Target, an orphan protein from Gammaproteobacteria: MNNYRVLFEFERPWFVSDLTTSKVSADGDLKLWFQVEYNDACKSIEIEGLDDLDLVSNLLQSEKVIISEELNTQRDFGTIRVECWVNGSYSEFWCSKAEL
Starting binder, a nanobody (single antibody domain) of 114 residues: QVQLVETGGGLVQPGGSLRLSCTASGFTFKNHEVTWYRQAPGKQRELVAVISSSGKRKNYTDSVRGRFTISRDNTKNMVYLQMNSLKPEDTAVYYCNVASDGSWGQGTQVTVSS

This is the structural model for those sequences.
Amino acid sequence: MNNYRVLFEFERPWFVSDLTTSKVSADGDLKLWFQVEYNDACKSIEIEGLDDLDLVSNLLQSEKVIISEELNTQRDFGTIRVECWVNGSYSEFWCSKAEL
Amino acid sequence: QVQLVETGGGLVQPGGSLRLSCTASGFTFKNHEVTWYRQAPGKQRELVAVISSSGKRKNYTDSVRGRFTISRDNTKNMVYLQMNSLKPEDTAVYYCNVASDGSWGQGTQVTVSS
Repeated sequence: MNNYRVLFEFERPWFVSDLTTSKVSADGDLKLWFQVEYNDACKSIEIEGLDDLDLVSNLLQSEKVIISEELNTQRDFGTIRVECWVNGSYSEFWCSKAEL
Repeated sequence: QVQLVETGGGLVQPGGSLRLSCTASGFTFKNHEVTWYRQAPGKQRELVAVISSSGKRKNYTDSVRGRFTISRDNTKNMVYLQMNSLKPEDTAVYYCNVASDGSWGQGTQVTVSS
């Protein structure tokens, strides 16, 4: 069983209040920063090394998101897992880097 | 045209596990998204899980989320479906496919019965 360390998480009533995407090259992976807020509190995270724009729509629509690092493993494509729940559907995306 | 072969099916009791494998004969499929589907008798074929070409995105239908895991090893030209906590309603023929355009293998039978 793989061990995970949670880096960032939110669920309703927190919502994504801001989101910015960019590429590191024309054919490269995406870099994504987003902020969630609830009442007077907000928090943000930046992730990169993702190759699928579906993460953007999933983040904006998610009722729950968990971003975690898989420990004690080596993967070619990265160790950061982004889990999204949208209307009971589950998707996960793997990225190379996350920074608070 | 990619020819797909599914293996790993069998008879298992409820709560058991099976690992299905999908390989392409004659060419690599590392540049392709791969989808596992299943079809029970008298029902339409339904999507079970999807894995992107890089393996960085995975999607699951609600009924298998948390129980099934899709993965791939592009160096071995293999895609897997790990099925845990199997239920009788998971009984079906399972197919993998790189395109939804109708080129199907024979599938592999999974039967969950006590």

The site on the target combines acidic and aromatic residues. Asp51 and Asp52 lie in a loop, Asp54 sits in a helix just after it, and a strand running through Tyr90, Ser91, Glu92, Phe93 and Trp94 forms the neighboring surface. The nanobody meets this site mostly with its second hypervariable loop, CDR2, and the framework just beyond it. Residues are numbered sequentially along each chain as shown.

In the starting model, binder Lys56 forms a salt bridge with target Asp29, and binder Arg57 forms salt bridges with Asp52 and Asp54. Binder Ser54 hydrogen-bonds to Asp51, and binder Asn59 to Ser91. Binder residues 56, 58 and 60 pair backbone to backbone with target Trp94, Glu92 and Tyr90. Every structure and every verdict on binding below comes from computation, not from an experiment.

The first mutant carries S54E, in CDR2. It is predicted to bind more weakly than the parent sequence, which therefore stays in place. Ser54 of the parent hydrogen-bonds to target Asp51, whereas the model cannot place Glu54 reliably. A likely reason is charge: glutamate brings a negative group to a patch of the target that is already acidic.

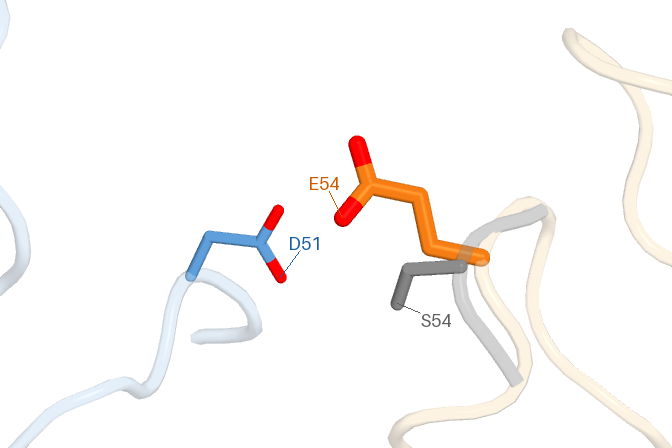
The binder mutation S54E near target Asp51, with the old side chain in gray, the new one in orange and the target in blue. Here and below, any dashes link polar atoms that lie close in one sampled model; the discussion ignores those that don't recur across predictions.

The next mutant combines K56Q and N59I, both in CDR2. Computed binding goes down, and neither mutation is kept. In the parent, Lys56 reaches target Asp29 through a salt bridge and also lies against Asp51 and Phe77, while Asn59 hydrogen-bonds to Ser91. The positions of Gln56 and Ile59 are uncertain in the model. Glutamine has no charge to offer Asp29 and isoleucine's side chain cannot hydrogen-bond to Ser91, so either change could plausibly hurt, but the pair cannot be separated.

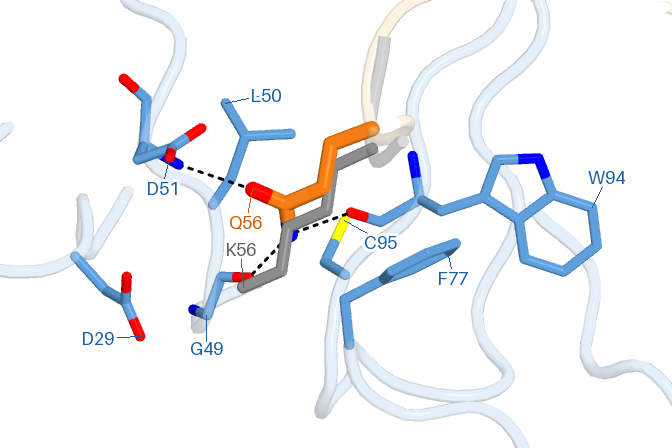
The binder mutation K56Q, with target Asp29, Asp51, Phe77 and Trp94 among the residues drawn.

N59T is made alone, in the same stretch of CDR2. The mutant scores far above the parent sequence and replaces it. The contact itself hardly changes: Asn59 hydrogen-bonds to target Ser91, and so does Thr59. Threonine keeps a polar group for the serine, but the listed contacts do not explain why the predicted gain is so large.

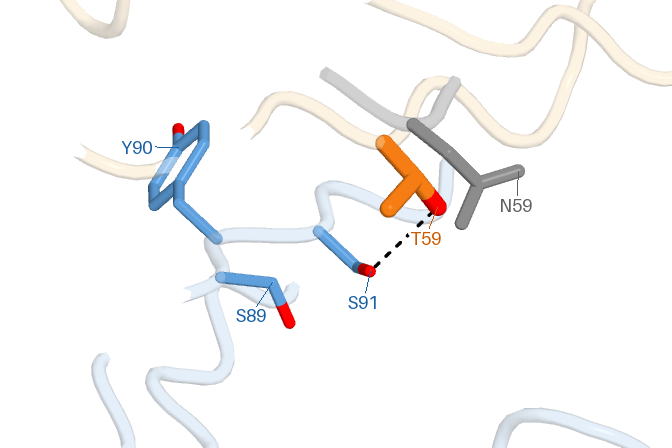
The binder mutation N59T beside target Ser89, Tyr90 and Ser91.

K58L in CDR2 is now joined by S100Q in CDR3. Together they are predicted to bind more tightly than the parent, and both are carried forward. Residue 58 pairs with target Glu92 through the backbone and rests against it, as lysine and as leucine alike. Residue 100 has no steady contact with the target before or after. The contacts therefore leave the gain unexplained, and nothing here shows which mutation supplies it.

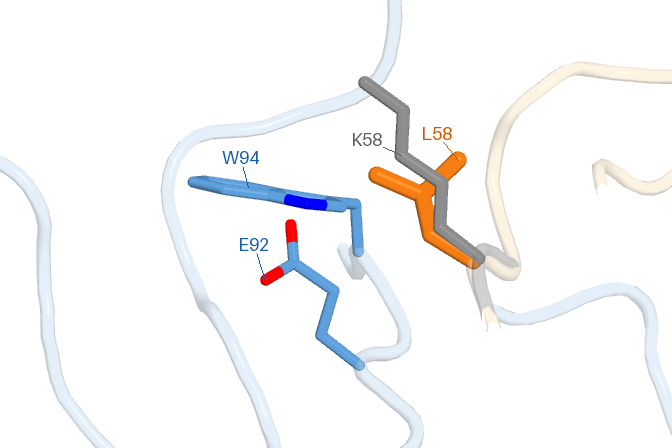
The binder mutation K58L near target Glu92 and Trp94.

Two CDR2 mutations follow, S52Y and K56N. The result is a large predicted loss, so the parent keeps Ser52 and Lys56. Ser52 makes only slight contact with target Asp52. Lys56 does more, with a hydrogen bond to the backbone of Gly49, packing against Asp51 and Phe77, and backbone pairing with Trp94. Neither new side chain has a trustworthy position. Asparagine is shorter than lysine and uncharged, which may cost contact with this acidic surface, but the effect of Tyr52 remains hidden behind it.

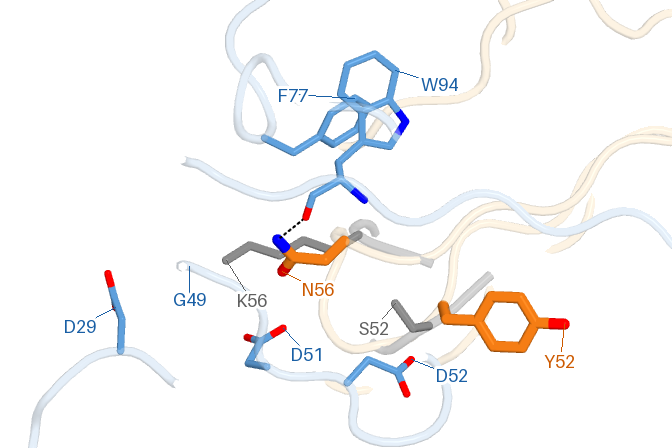
The binder mutations S52Y and K56N, with target Asp51, Asp52, Phe77 and Trp94 among the residues drawn.

At the same position, S52L is tried alone. This mutant scores far below the parent sequence and is dropped. Leu52 touches target Asp52 no more firmly than Ser52 does, and the hydrogen bond from binder Ser54 to Asp51 disappears from the model. One reading is that an oily side chain has little to gain beside a charged aspartate.

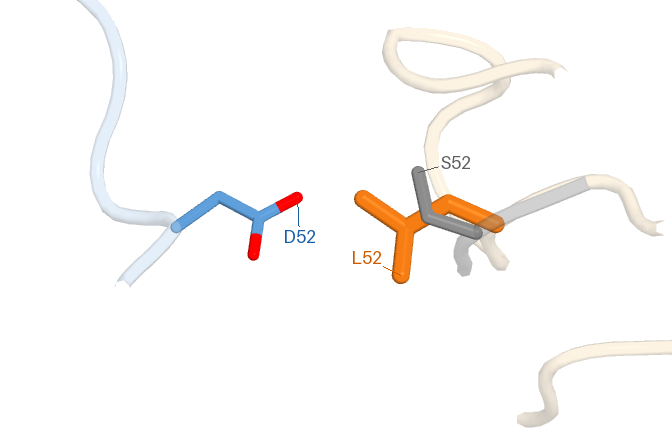
The binder mutation S52L near target Asp52.

The following mutant changes three residues: E33Q in CDR1, with S52Y and R57G in CDR2. It is predicted to bind more tightly, and all three mutations enter the parent sequence. Arg57 gives up its salt bridges with target Asp52 and Asp54 and its packing on Phe93, and Gly57 instead hydrogen-bonds to Asp52 through its own backbone. Tyr52 now packs against Asp52, Asp54 and Phe93, while Gln33 makes light contact with Asp54, which Glu33 does not.

The neighbors adjust too. Binder Ser53 and Ser54 gain backbone hydrogen bonds to Asp52, and Ser54 packs on Asp51 but loses its hydrogen bond there. Lys56 loses its backbone pairing with Trp94, and Tyr60 its packing on Tyr90. The aromatic ring of Tyr52 is probably a good match for Phe93, though the three mutations share the credit.

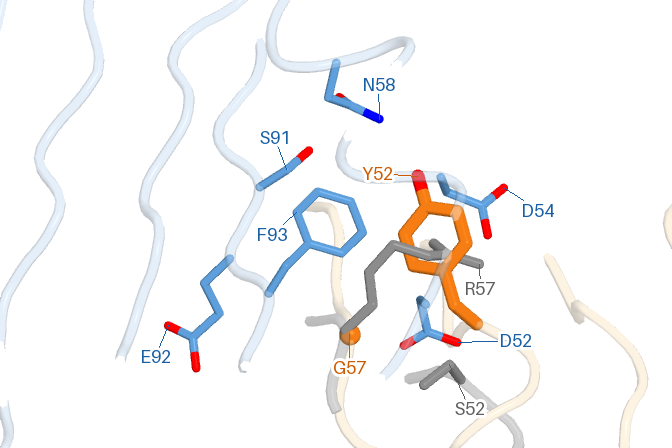
The binder mutations S52Y and R57G, with target Asp52, Asp54 and Phe93 among the residues drawn.

Q33E, which restores the starting residue in CDR1, is paired with S54Y in CDR2. Computed binding goes down sharply, and the parent is unchanged. Ser54 fits closely in the parent, packing on target Asp51 and hydrogen-bonding to Asp52 through both backbone and side chain. Tyr54 only grazes these two aspartates, Glu33 loses the light contact with Asp54, and binder Ser53 loses its backbone hydrogen bond to Asp52. Tyrosine may simply be too large for the space serine fills, although Q33E could contribute to the loss.

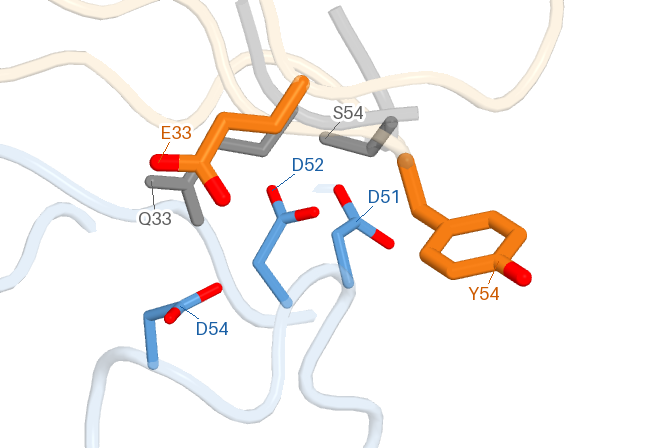
The binder mutations Q33E and S54Y near target Asp51, Asp52 and Asp54.

Another pair in CDR2 is S54D with K56R. It scores far below the parent sequence, and neither mutation is retained. Asp54 places a negative charge close to target Asp52, a probable source of repulsion. Lys56 in the current parent forms a salt bridge with Asp51 and packs on Trp94; Arg56 instead packs on Phe77 and pairs with Trp94 through the backbone. Hydrogen bonds from binder Ser53 and Gly57 to Asp52, and from Thr61 to the backbone of Gly88, are also lost. The share due to each mutation is unknown.

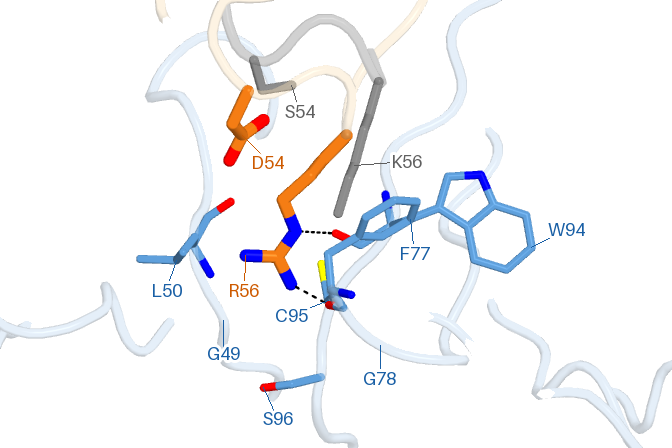
The binder mutations S54D and K56R, with target Gly49, Phe77 and Trp94 among the residues drawn.

S54N and T59Q come next, again both in CDR2. A large loss is predicted, leaving the parent as it was. Ser54 has its close contacts with target Asp51 and Asp52 to lose, and Thr59 its hydrogen bond to Ser91. The model settles on no dependable position for Asn54 or Gln59. Both replacements are polar but larger than the originals, so crowding is a possible cause, one that this pair cannot pin to either position.

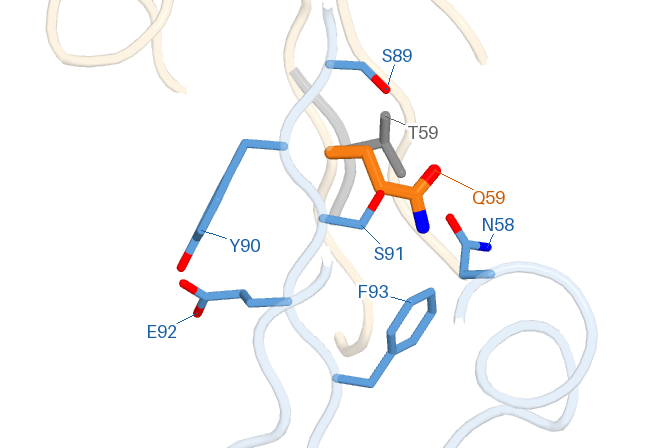
The binder mutation T59Q laid onto the parent's pose, with target Tyr90, Ser91 and Glu92 among the residues drawn.

The triple mutant Y52S, K56R and T59N returns two positions, 52 and 59, to their starting residues. Its predicted binding is far weaker, and the parent stands. Tyr52 packs on target Asp52, Asp54 and Phe93, a surface that small Ser52 can hardly cover. Lys56 has its salt bridge with Asp51, and Thr59 its hydrogen bond to Ser91. None of the three new side chains is placed with confidence, and their effects cannot be told apart.

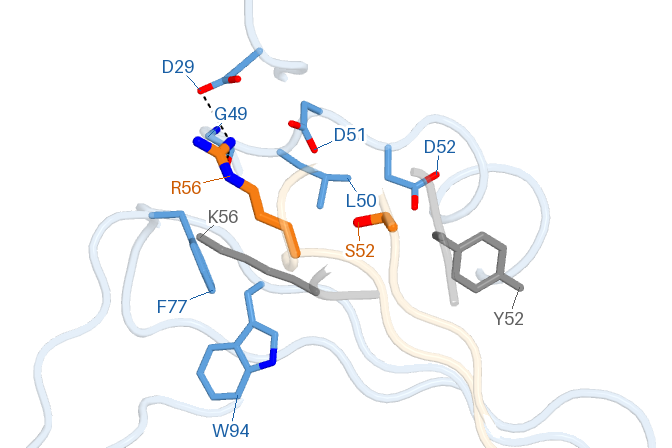
The binder mutations Y52S and K56R, with target Asp51, Asp52, Phe77 and Trp94 among the residues drawn.

Y52D, S53Q and G57D are then combined in CDR2. The mutant falls far below the parent and is set aside. The parent's Tyr52 packs on target Asp52, Asp54 and Phe93, while Ser53 and Gly57 each hydrogen-bond to Asp52 through the backbone. The mutant's contacts cannot be read with any certainty. Two added aspartates facing an acidic patch should be unfavorable, but S53Q is never tested apart from them.

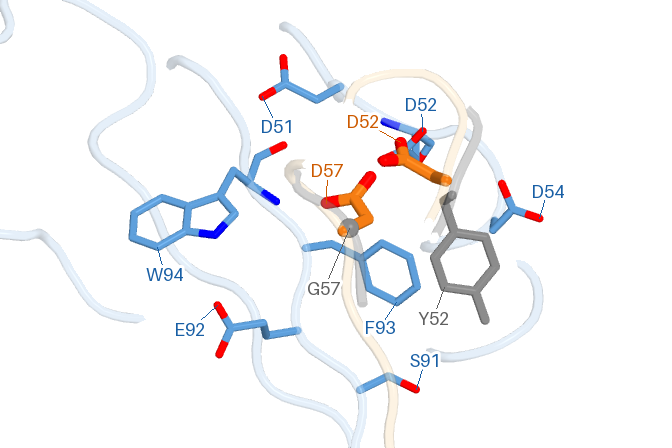
The binder mutations Y52D and G57D laid onto the parent's pose, with target Asp52, Asp54 and Phe93 among the residues drawn.

Y52D appears again, this time with L58S. Computed binding drops by a wide margin, so Tyr52 and Leu58 remain. Tyr52 supplies the packing on target Phe93 and the two aspartates, and Leu58 rests on Glu92 while pairing with its backbone. The model gives no reliable placement for either replacement. Asp52 would add a like charge and lose an aromatic ring, but here the cost of L58S is mixed in.

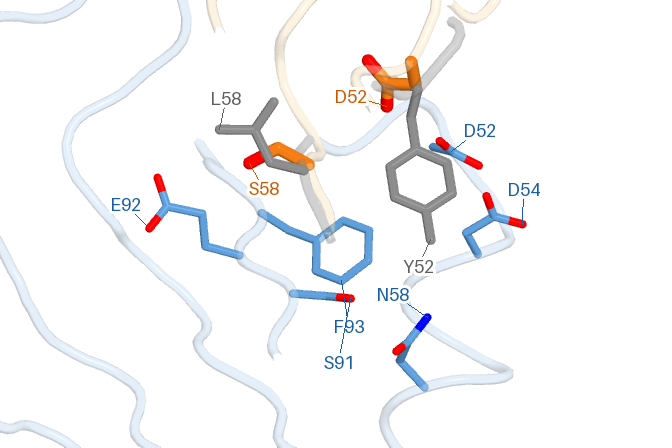
The binder mutations Y52D and L58S, with target Asp52, Asp54, Glu92 and Phe93 among the residues drawn.

G57H is a single mutation in CDR2. It brings a large predicted loss and goes no further. His57 makes contacts of its own, a hydrogen bond to target Asp52 and packing on Asp54 and Phe93. However, the binder shifts, and Tyr52 loses its packing on all three of those residues. Binder Lys56 gains a hydrogen bond to the backbone of Gly49 and packing on Leu50 and Phe77. The bulk of histidine, where glycine has no side chain, probably displaces Tyr52.

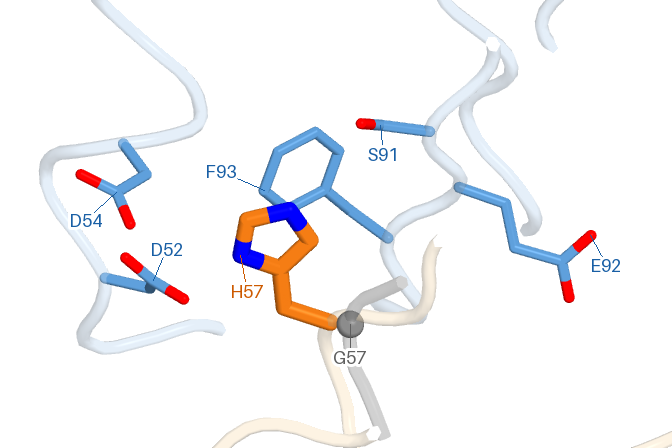
The binder mutation G57H, with target Asp52, Asp54 and Phe93 among the residues drawn.

S54N now stands alone. The mutant still scores far below the parent sequence, so asparagine at this position is costly without any partner. Asn54 hydrogen-bonds to target Asp51, but the contacts of Ser54 with Asp52 are gone, as are the backbone hydrogen bonds from binder Ser53 and Gly57 to that residue. New packing of Lys56 on Phe77 and Tyr60 on Tyr90, and renewed backbone pairing of Lys56 with Trp94, do not make up for it. The larger side chain may push the loop away from Asp52.

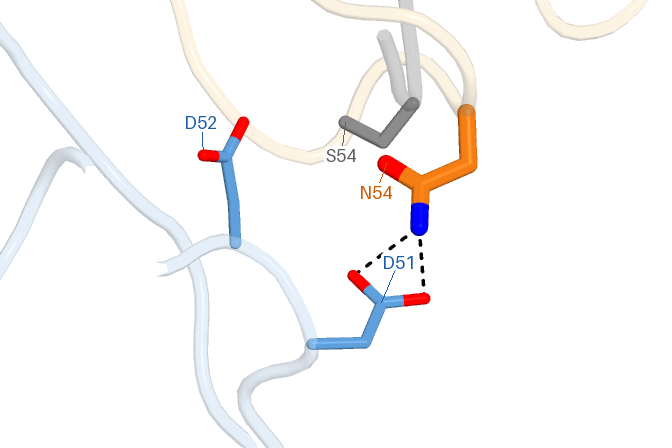
The binder mutation S54N near target Asp51 and Asp52.

G57V and T59V are made together. They are predicted to bind far more weakly, and the parent keeps Gly57 and Thr59. The binder settles in a different pose, in which Val57 has no steady contact and Val59 packs on target Arg75. The hydrogen bonds of Gly57 to Asp52 and Thr59 to Ser91 are lost. Valine's side chain cannot replace the one threonine makes to Ser91, a plausible part of the loss, but the two mutations are not separated.

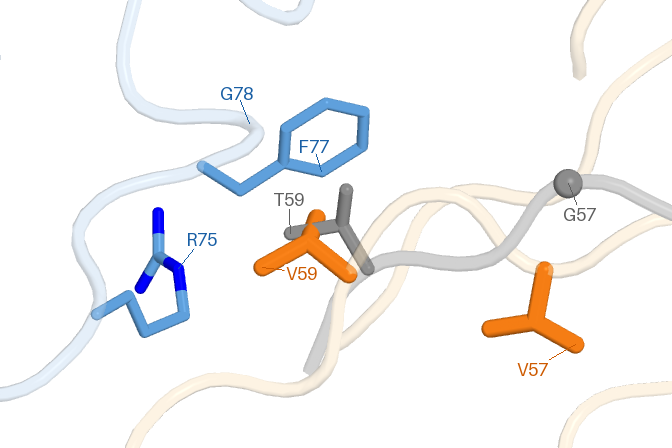
The binder mutations G57V and T59V, with the parent binder laid onto the mutant's pose and target Arg75, Phe77 and Gly78 drawn.

L58S is the last mutation, made by itself. Computed binding again goes down by a large amount, and Leu58 stays. Ser58 preserves the backbone pairing with target Glu92 but loses the packing on it. Binder Lys56 gains packing on Asp51 and Phe77 and backbone pairing with Trp94, while Ser53 and Ser54 lose backbone hydrogen bonds to Asp52, and Thr61 its bond to the backbone of Gly88. Serine is probably too small to fill leucine's place.

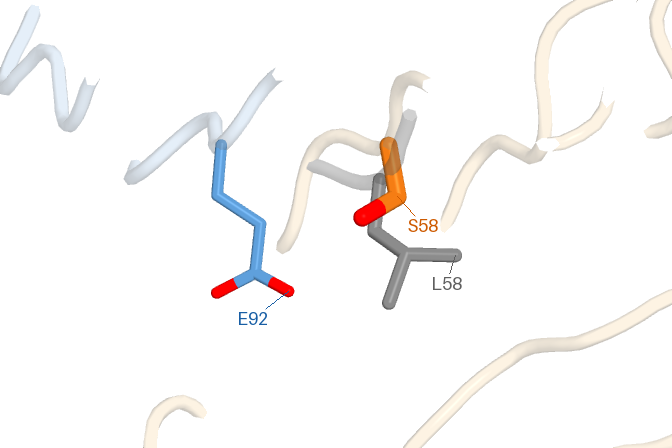
The binder mutation L58S near target Glu92.

The best design overall is thus the one that took in E33Q, S52Y and R57G, on top of N59T, K58L and S100Q. It scores far above the starting binder, and its modelled interface is confident.

Final binder: QVQLVETGGGLVQPGGSLRLSCTASGFTFKNHQVTWYRQAPGKQRELVAVIYSSGKGLTYTDSVRGRFTISRDNTKNMVYLQMNSLKPEDTAVYYCNVAQDGSWGQGTQVTVSS

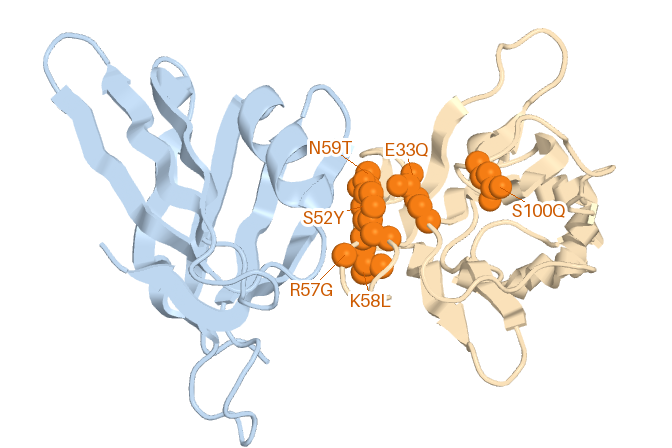
The whole final complex, with the target in pale blue, the binder in pale orange and the side chains that differ from the start as orange spheres.

For this target, the predictions favor a binder whose CDR2 lies close against the acidic loop and the neighboring strand. Position 54 calls for a small polar residue: serine outscores glutamate and asparagine when each is tested alone, and mutants with aspartate or tyrosine there also lose, though in company. At position 52, an aromatic tyrosine that can cover Asp52, Asp54 and Phe93 is favored, but it succeeds only alongside E33Q and R57G, and it fails alongside K56N. Leucine there loses on its own.

Position 57 suits glycine in the final loop. Histidine is costly by itself, and valine and aspartate appear only in losing combinations. Position 58 wants leucine rather than serine, while its advantage over lysine is less certain because S100Q came with it. Position 59 favors threonine, which clearly beats asparagine and keeps a hydrogen bond to Ser91. Lysine at 56 matches the acidic surface, and every mutant that replaces it scores lower, but always with another mutation present.

Around these side chains, backbone contacts from binder residues 53, 54 and 57 to Asp52, and from 58, 60 and 62 to the strand and Gly88, help hold the loop in place, with Arg65 packing on Tyr90. What the predictions advise against is added negative charge facing Asp51, Asp52 and Asp54, and bulk at positions 54 and 57. A new contact is not enough in itself: His57 and Asn54 each make one, yet both are predicted to cost more than they bring.